Side-chain replacements in an antibody Fv modelled against a bacterial ArsR family transcriptional regulator

Target sequence: MKLLFHPKRNEIELSSVLQALSDPIRLNIVAEIQLNGEKPCSYFEVPIAKSTMSHHLRTLREAGVVFVRRQGTQRFISIRTKDLEDKFPGLLHSILNAFEVSSKK

Starting heavy and light variable domains: VH: EVQLVESGGGLVQPGGSLRLSCAASGFSIDLNSIHWVRQAPGKGLEWVASIDPFDGDTSYADSVKGRFTISADTSKNTAYLQMNSLRAEDTAVYYCARLNYIPIPGGRPDDSTYWGQGTLVTVSS VL: DIQMTQSPSSLSASVGDRVTITCRASQSIDDKNFAWYQQKPGKAPKLLIYSASTLQSGVPSRFSGSRSGTDFTLTISSLQPEDFATYYCQQFSDDLRVTFGQGTKVELK

Predicted starting complex, target first:
């Protein structure tokens, strides 16, 4: 079985988190998971002209924003809320609030 | 709508090679594991190989390991089964399938199991 | 590897009969990784039951699944003409390995 890379909590870097969240597609992914909880990775498939959705999910995982677990033949994705809050108190909440506000204008 | 269409089956001599294709539409294979399952005439279902394109992870039945290779081309939304060193006992209908049945809370209703119609491979002299 | 042993290999039954098919796993498996399929001649398999006991959408309520230890059971409470088919159990592993039972053919008596 191939193990998926996730940085340990002490290895999560602010610059990596910010870079992972600097894309509107990845912001929408994280906002959806924040609102509705854990989803199968297949939930996020959409037509993407230049990159695959798997690249976006991998980018979030490798930065430490999300956690991917296996169940049978499927993969499920959730936010690493405790780790992110421990390392960067209030950061994710502020980013997602700003994203929501900017989408209303 | 979700569809899986197999192609590339045919008649081949023992020791020969054949490549099967599984063209997917209505969903993207890059977020879904794809499975090959075969059924010899009058026999039951036998799993052959699986691929998870997310990390390129693959698995093979012992009966085909070293002879068959599963792959995926996400730009063509297509999975492949390369079959080498074919034997008479490899004669079967080959199905490709997406086997997603674990429920998601508040999830999409179309995230489920789909099978292609199958493609026949006959290995005989 | 996990072996899935179905019994019986075949059975003959009349319309209206209660039919029971058993699948035994060689070791304990997670319910979420277990499913039942129906296959009619010339057709691809069709999912009936997933997670051991949950009915797939559109499958008649006369089908049910249950588990006791390593024994999984598919029950058809009142057999209908369209239920004559072959039934397979199936399990997944987290390393992408899949195992099917040998199948149970249900025939008209």
């Amino acid at each position: 079985m191939k193990l998926l890379f996730h940085p340990k909590r002490n290895e999560i870097e602010l610059s990596s988190v910010l870079q992972a969240l600097s894309d509107p597609i990845r912001l929408n992914i994280v906002a959806e998971i924040q609102l509705n909880g854990e989803k199968p990775c297949s939930y996020f498939e959409v037509p993407i002209a230049k990159s695959t959705m798997s690249h976006h999910l991998r980018t979030l995982r490798e930065a430490g924003v999300v956690f991917v677990r296996r169940q049978g033949t499927q993969r499920f994705i959730s936010i690493r809320t405790k780790d992110l809050e421990d390392k960067f108190p209030g950061l994710l909440h502020s980013i997602l609030n700003a994203f929501e506000v900017s989408s209303k204008k | 709508e979700v569809q899986l269409v197999e192609s590339g089956g045919g008649l081949v001599q023992p020791g020969g090679s054949l490549r099967l294709s599984c063209a997917a539409s209505g969903f993207s294979i890059d977020l879904n594991s794809i499975h090959w399952v075969r059924q010899a005439p009058g026999k039951g279902l036998e799993w052959v190989a699986s691929i998870d394109p997310f990390d390129g992870d693959t698995s093979y039945a012992d009966s085909v390991k070293g002879r068959f290779t599963i792959s995926a081309d996400t730009s063509k939304n297509t999975a492949y089964l390369q079959m080498n060193s074919l034997r008479a006992e490899d004669t079967a209908v080959y199905y490709c399938a997406r086997l997603n049945y674990i429920p998601i809370p508040g999830g999409r209703p179309d995230d489920s199991t789909y099978w292609g119609q199958g493609t026949l491979v006959t290995v005989s002299s | 590897d996990i072996q899935m042993t179905q019994s019986p290999s075949s059975l003959s039954a009349s319309v209206g009969d209660r039919v029971t098919i058993t699948c035994r796993a060689s070791q304990s498996i997670d319910d979420k990784n277990f499913a039942w399929y129906q296959q009619k001649p010339g057709k691809a398999p069709k999912l009936l039951i997933y997670s051991a006991s949950t009915l797939q959408s559109g499958v008649p309520s006369r089908f049910s699944g249950s588990r006791s230890g390593t024994d999984f059971t598919l029950t058809i409470s009142s057999l209908q003409p369209e239920d004559f088919a072959t039934y397979y159990c199936q399990q997944f592993s987290d390393d992408l390995r899949v195992t099917f039972g040998q199948g149970t053919k249900v025939e008209l008596k």

The site spanned the target's N-terminus, the loops and helices from Glu38 to Leu57, and a hairpin from Arg69 to Phe76. Binder residues are labelled heavy or light and numbered sequentially along each chain. All structures and binding effects described here were computed, and none was measured.

1. Heavy leucine 31 to glutamate, with heavy glycine 107 to arginine, left predicted binding far poorer. Heavy Leu31 in CDR-H1 had rested against target Cys41, Ser42, Glu45, Met53 and Ser54, while heavy Gly107 only grazed the target. No reliable complex emerged. A carboxylate near Glu45 may have been unfavorable, but the replacements were not tested separately.

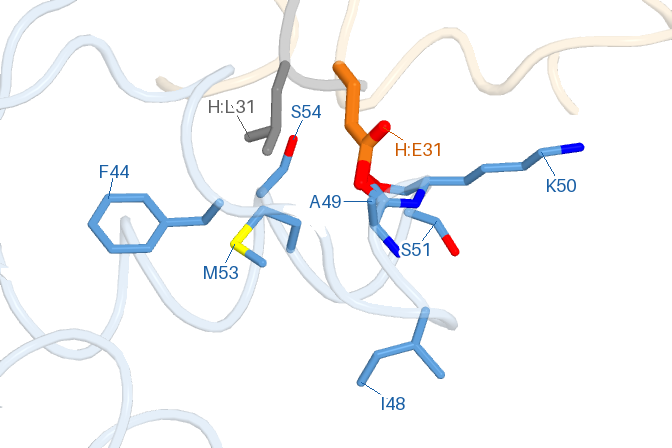
Heavy leucine 31 to glutamate, with the old side chain gray, the new one orange, and target residues including Phe44, Met53 and Ser54 blue. These views use one predicted model apiece and draw its polar contacts as dashes; some don't hold up in repeat predictions, and the text doesn't count them.

2. For heavy leucine 31 to tyrosine and light serine 93 to asparagine, the prediction was a steep fall in binding. Light Ser93 had only brushed target Gly72. Tyrosine may have been too bulky for the leucine's site, although no dependable pose was available to check this.

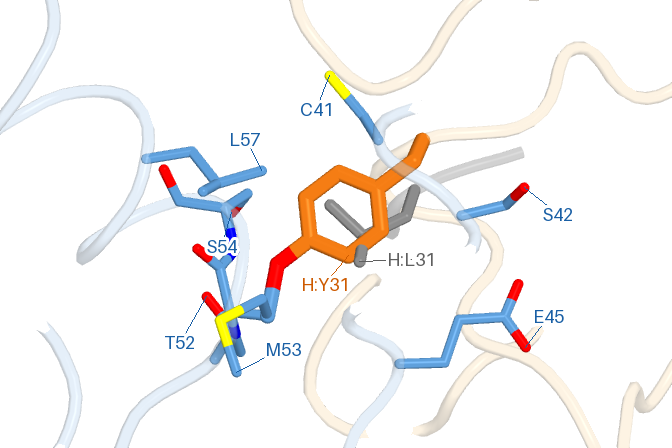
Heavy leucine 31 to tyrosine, near target Cys41, Glu45 and Met53.

3. With heavy tyrosine 101 to phenylalanine and heavy arginine 108 to lysine, the modelled hold on the target was essentially unchanged. Heavy Phe101 kept the backbone hydrogen bond to target Gln74, which needs no hydroxyl. Heavy Lys108 lost the arginine's packing on target Tyr43, apparently at little cost. Neither CDR-H3 replacement was kept.

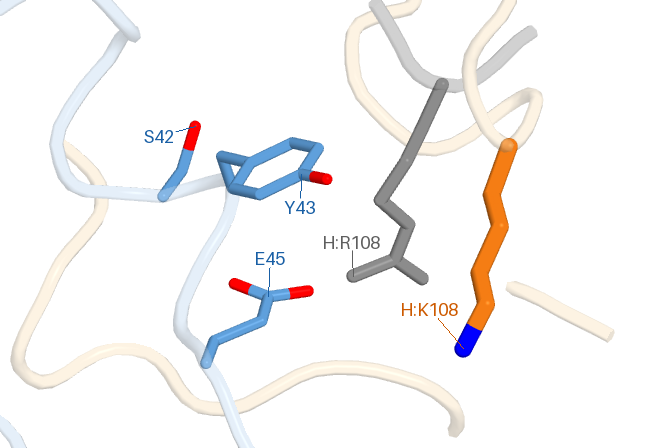
Heavy arginine 108 to lysine, near target Ser42, Tyr43 and Glu45.

4. Heavy isoleucine 102 to threonine, with light aspartate 94 to leucine, left predicted binding about the same. The smaller threonine gave up packing on target Gln71 and Phe76 but retained the backbone bond to Gln74. Light Leu94 lost the aspartate's hydrogen bond to the target Gly72 backbone. New contacts elsewhere may have compensated, and the starting design was retained.

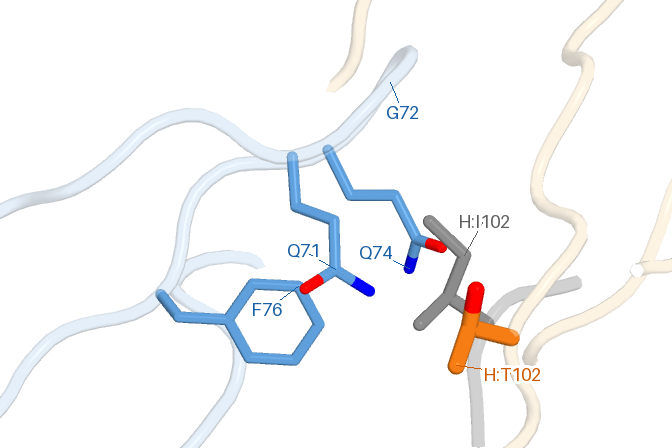
Heavy isoleucine 102 to threonine, near target Gln71, Gln74 and Phe76.

5. For heavy phenylalanine 54 to glutamine and heavy proline 103 to glycine, the prediction was a rise in binding. In CDR-H2, the glutamine still lay against target Arg75 but lost contact with Ser54, Leu57 and Arg58, while heavy Leu31 gained Leu57. Heavy position 103 made no lasting contact in either form. The contacts did not readily explain the gain. This variant became the best design so far.

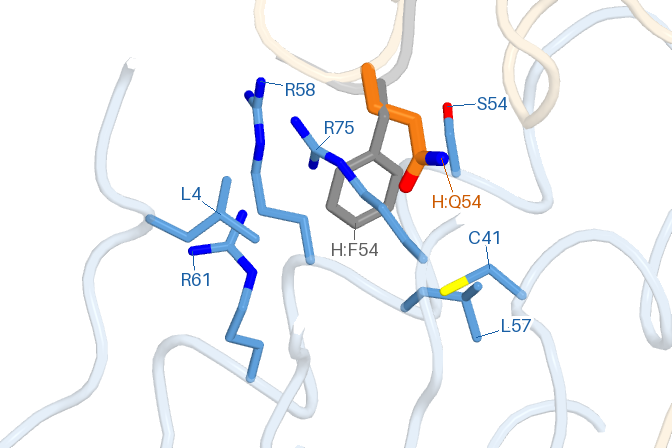
Heavy phenylalanine 54 to glutamine, near target Ser54, Leu57, Arg58 and Arg75.

6. With heavy asparagine 100 to aspartate, the modelled hold was much weaker, and no credible pose was found. The asparagine had packed against target Gln74. Since the two side chains are nearly the same shape, the added charge or the lost amide donor was probably responsible.

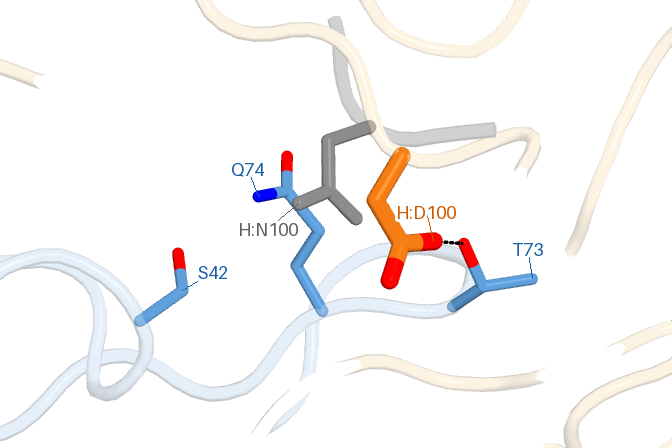
Heavy asparagine 100 to aspartate, near target Ser42, Thr73 and Gln74.

7. Light phenylalanine 92 to glutamate, with light serine 93 to arginine, improved predicted binding. In CDR-L3, the glutamate preserved packing on target Gly72 and Thr73 and added hydrogen bonds to the Thr73 backbone and side chain, which phenylalanine cannot form. Light Arg93 remained peripheral, and some CDR-H3 contacts were lost. The new bonds plausibly helped, but the gain belonged to the pair, which was carried forward.

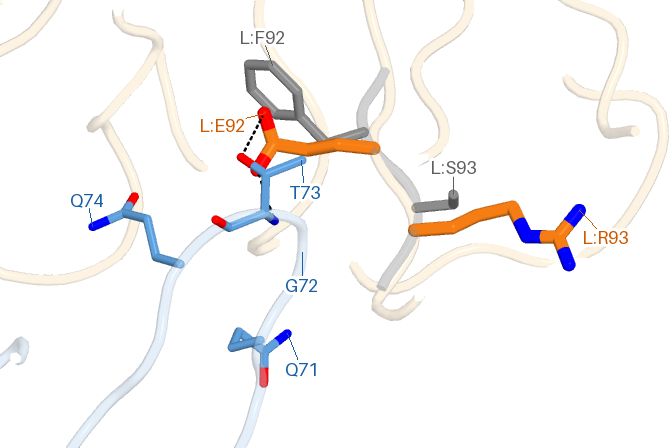
Light phenylalanine 92 to glutamate and serine 93 to arginine, near target Gly72 and Thr73.

8. For heavy glycine 56 to proline, the prediction was no appreciable change in binding. Both residues only skimmed target Lys2. Heavy Asp55 exchanged its salt bridge to target Arg70 for bridges to Arg58 and Arg61, and heavy Asp52 took up Arg70, suggesting that these charges could change partners. The proline was not adopted.

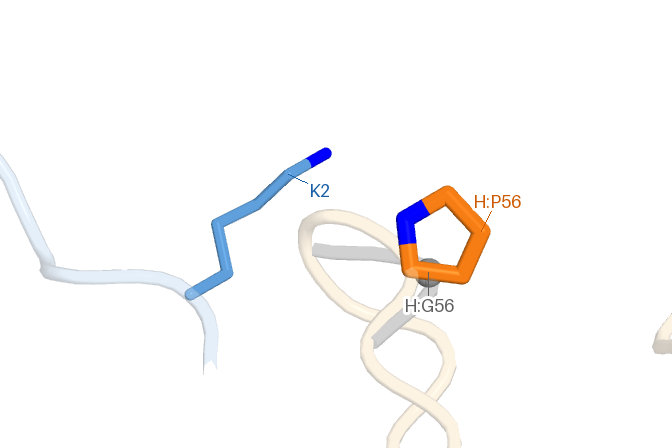
Heavy glycine 56 to proline, beside target Lys2.

9. With heavy serine 33 to glycine and heavy aspartate 57 to arginine, the modelled hold was far weaker, with no trustworthy pose. The serine had hydrogen-bonded to the target Thr73 backbone, and the aspartate had contacted Met1 and Lys2 and formed a salt bridge with Arg70. Either losing the hydroxyl or reversing the charge could have been responsible.

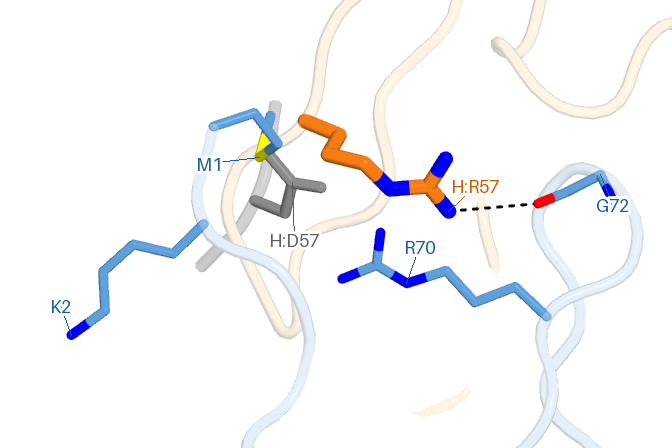
Heavy aspartate 57 to arginine, near target Met1, Lys2 and Arg70.

10. Heavy aspartate 30 to isoleucine, with light glutamate 92 back to phenylalanine, left predicted binding much poorer. Isoleucine still touched target Ser54 but lost the aspartate's hydrogen bonds to Met53 and Ser54. Light Phe92 kept its packing without the bonds to target Thr73. At both positions, nonpolar contact seemed a poor substitute for hydrogen bonding, though their shares were unresolved.

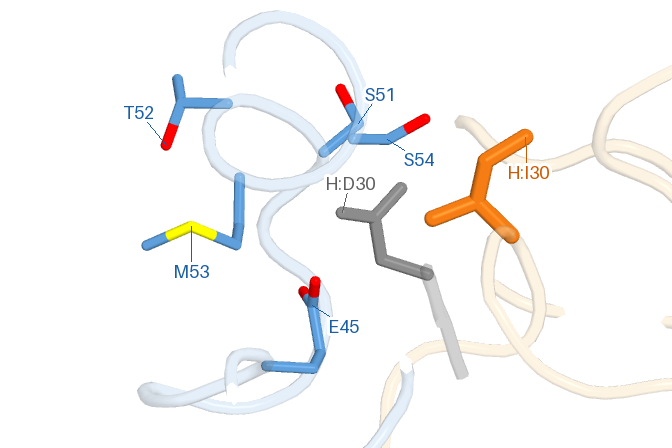
Heavy aspartate 30 to isoleucine, near target Thr52, Met53 and Ser54.

11. For light aspartate 94 to glycine, the prediction was a sharp drop in binding. Packing on target Arg70 and Gln71 and the hydrogen bond to Gly72 gave way to a backbone bond to Arg70. Leucine had been tolerated without the Gly72 bond in variant 4, on an earlier background, so glycine's flexibility or lack of a side chain may have mattered more.

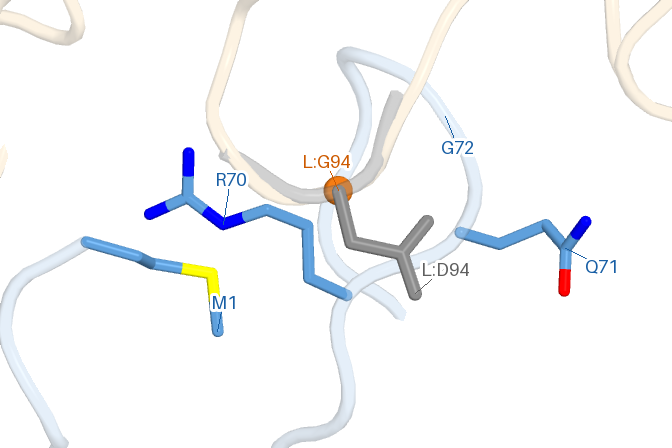
Light aspartate 94 to glycine, near target Arg70, Gln71 and Gly72.

12. With heavy glycine 56 to glutamate and light aspartate 95 to leucine, the modelled hold was greatly weakened. Light Asp95 had lain against target Met1, and heavy Gly56 at the edge of Lys2. The complex could not be placed reliably, leaving the cause unknown.

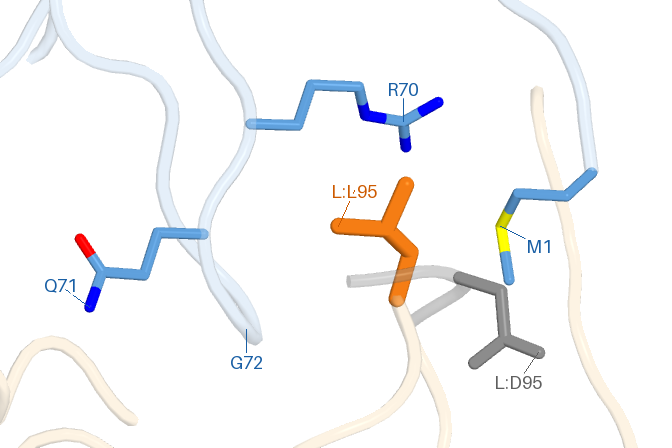
Light aspartate 95 to leucine, near target Met1 and Arg70.

13. Heavy leucine 99 to tyrosine gave poorer predicted binding. Both side chains only just reached target Thr73 and Gln74, but heavy Asn100 lost its packing on Gln74, and heavy Ile102 its contacts with Gln71 and Gln74. The larger ring probably nudged CDR-H3 away from the hairpin.

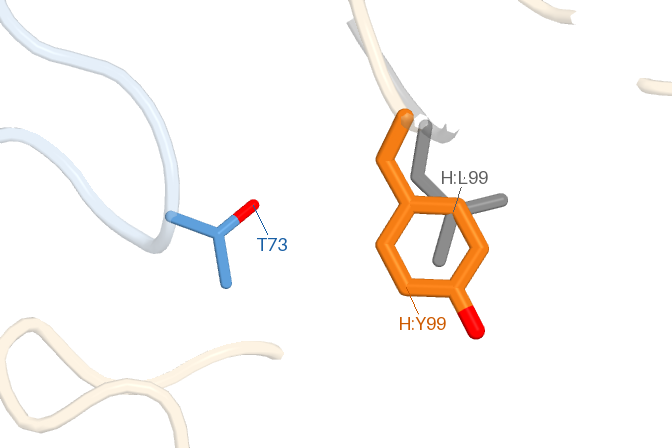
Heavy leucine 99 to tyrosine, beside target Thr73.

14. For heavy leucine 31 to asparagine and heavy tyrosine 101 to phenylalanine, the prediction was a large decline in binding. Asparagine hydrogen-bonded to the backbone of target Cys41 and Phe44, but of the leucine's broad packing only Met53 remained. Heavy Phe101 again kept its bond to target Gln74 and had been tolerated in variant 3, which pointed to the lost leucine without isolating it.

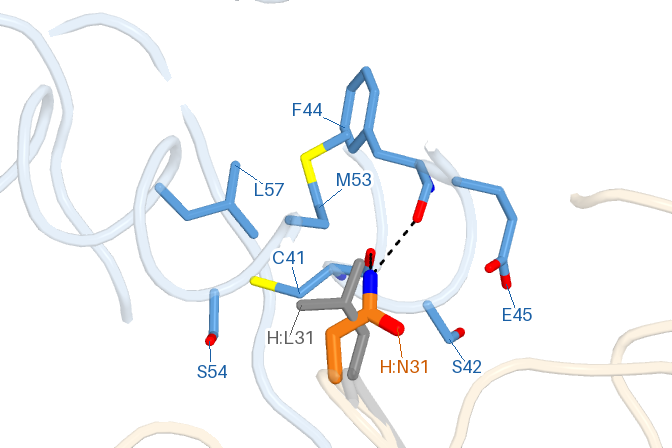
Heavy leucine 31 to asparagine, near target Cys41, Phe44, Met53 and Leu57.

15. With heavy aspartate 55 to valine, the modelled hold was much weaker. Valine settled against target Lys2 and Leu4 but lost the salt bridges to Arg70 and Arg75 and the backbone bond to Lys2. This basic patch appeared to need a negative charge more than nonpolar packing.

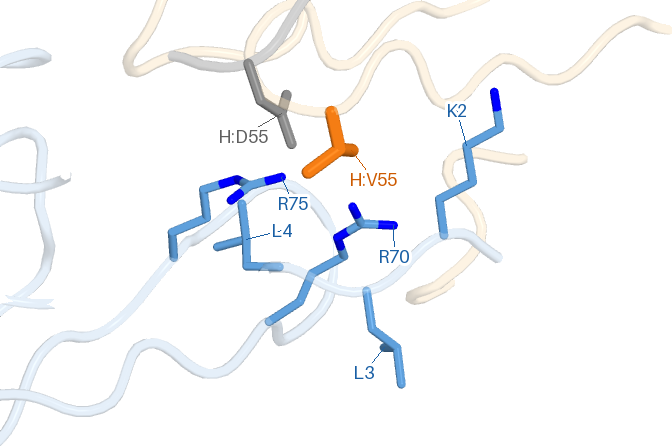
Heavy aspartate 55 to valine, near target Lys2, Leu4, Arg70 and Arg75.

16. Heavy glycine 106 to glutamate improved predicted binding. The glycine had made no persistent contact, whereas the glutamate formed a backbone hydrogen bond to target Lys39. Heavy Gly103 also gained a bond to target Gln74, and heavy Arg108 one to Glu45. With no salt bridge from the new carboxylate, a better-seated CDR-H3 was the likelier explanation. This became the best design so far.

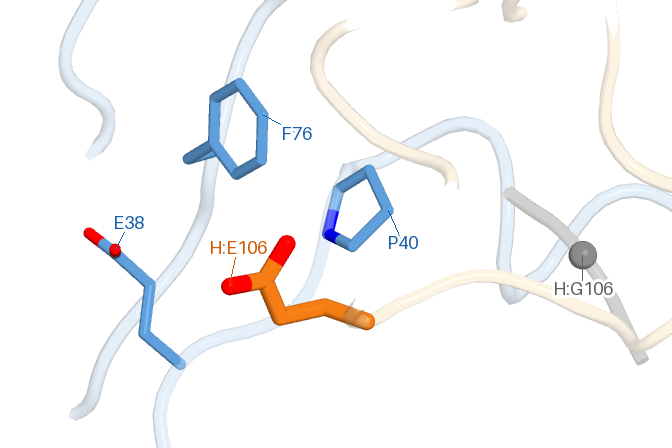
Heavy glycine 106 to glutamate, near target Glu38, Pro40 and Phe76, with the old binder laid onto the new pose.

17. For heavy aspartate 30 to tyrosine and heavy aspartate 55 to tyrosine, the prediction was a severe loss of binding, without a reliable pose. Heavy Asp30 had hydrogen-bonded to target Ser51, Met53 and Ser54, and heavy Asp55 had bridged Arg70 and Arg75. Bulky, uncharged rings presumably could not reproduce these interactions.

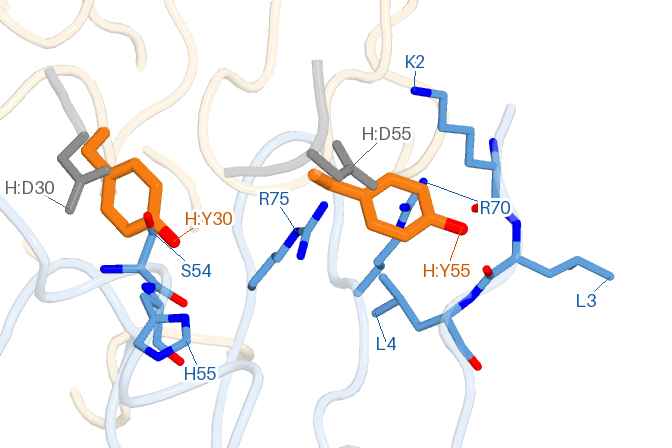
Heavy aspartates 30 and 55 to tyrosine, near target Ser54, Arg70 and Arg75, with the variant laid onto the earlier pose.

18. With heavy asparagine 32 to histidine and heavy aspartate 52 to glutamine, the modelled hold was far weaker. The asparagine had brushed target Ser42 and Glu45, and the aspartate had formed a salt bridge with Arg75. Neither new residue made a stable contact, and the binder shifted. Losing the bridge may have contributed, as may the larger histidine.

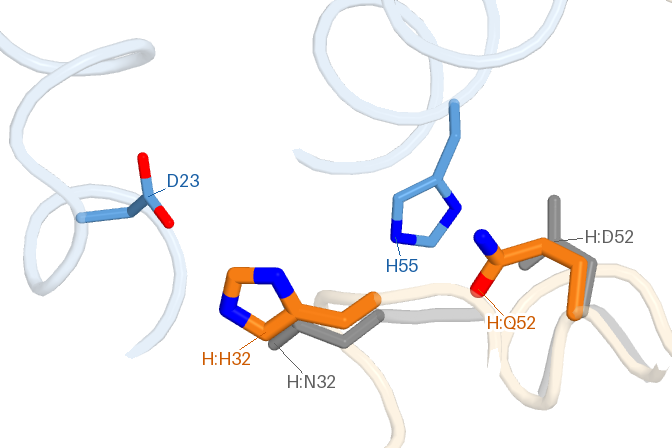
Heavy aspartate 52 to glutamine and asparagine 32 to histidine, with target Asp23 and His55 drawn and the old binder laid onto the new pose.

The best design overall was variant 16, which carried heavy Gln54, Gly103 and Glu106 and light Glu92 and Arg93. Its interface was modelled with confidence, and it was predicted to bind far better than the starting design.

Final sequences: VH: EVQLVESGGGLVQPGGSLRLSCAASGFSIDLNSIHWVRQAPGKGLEWVASIDPQDGDTSYADSVKGRFTISADTSKNTAYLQMNSLRAEDTAVYYCARLNYIGIPEGRPDDSTYWGQGTLVTVSS VL: DIQMTQSPSSLSASVGDRVTITCRASQSIDDKNFAWYQQKPGKAPKLLIYSASTLQSGVPSRFSGSRSGTDFTLTISSLQPEDFATYYCQQERDDLRVTFGQGTKVELK

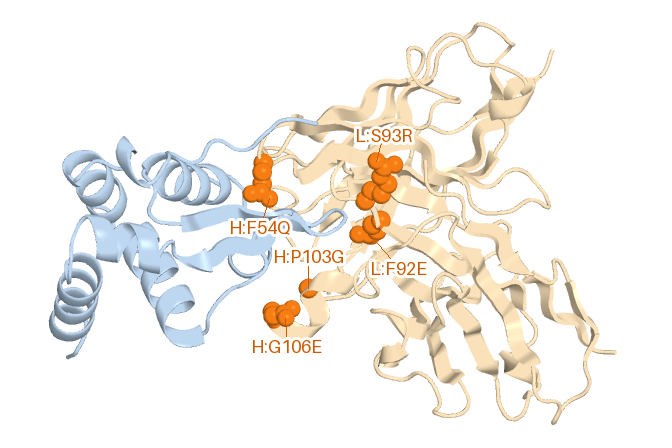
The final complex, with the target pale blue, the binder pale orange, and side chains differing from the start as orange spheres.

The predictions favored acidic side chains facing target Arg70 and Arg75, most clearly at heavy 55 and probably at heavy 52 and 57. They also favored leucine at heavy 31 against target Phe44, Met53 and Leu57, beside a hydrogen-bonding aspartate at heavy 30, although neither was replaced alone. The target hairpin suited polar partners: serine at heavy 33 and glutamate at light 92 for Thr73, and neutral asparagine at heavy 100 and the CDR-H3 backbone for Gln74. Glutamate at heavy 106 appeared to help seat that loop. The predictions argued against removing the CDR-H2 negative charges, and against tyrosine at heavy 99, aspartate at heavy 100 and glycine at light 94.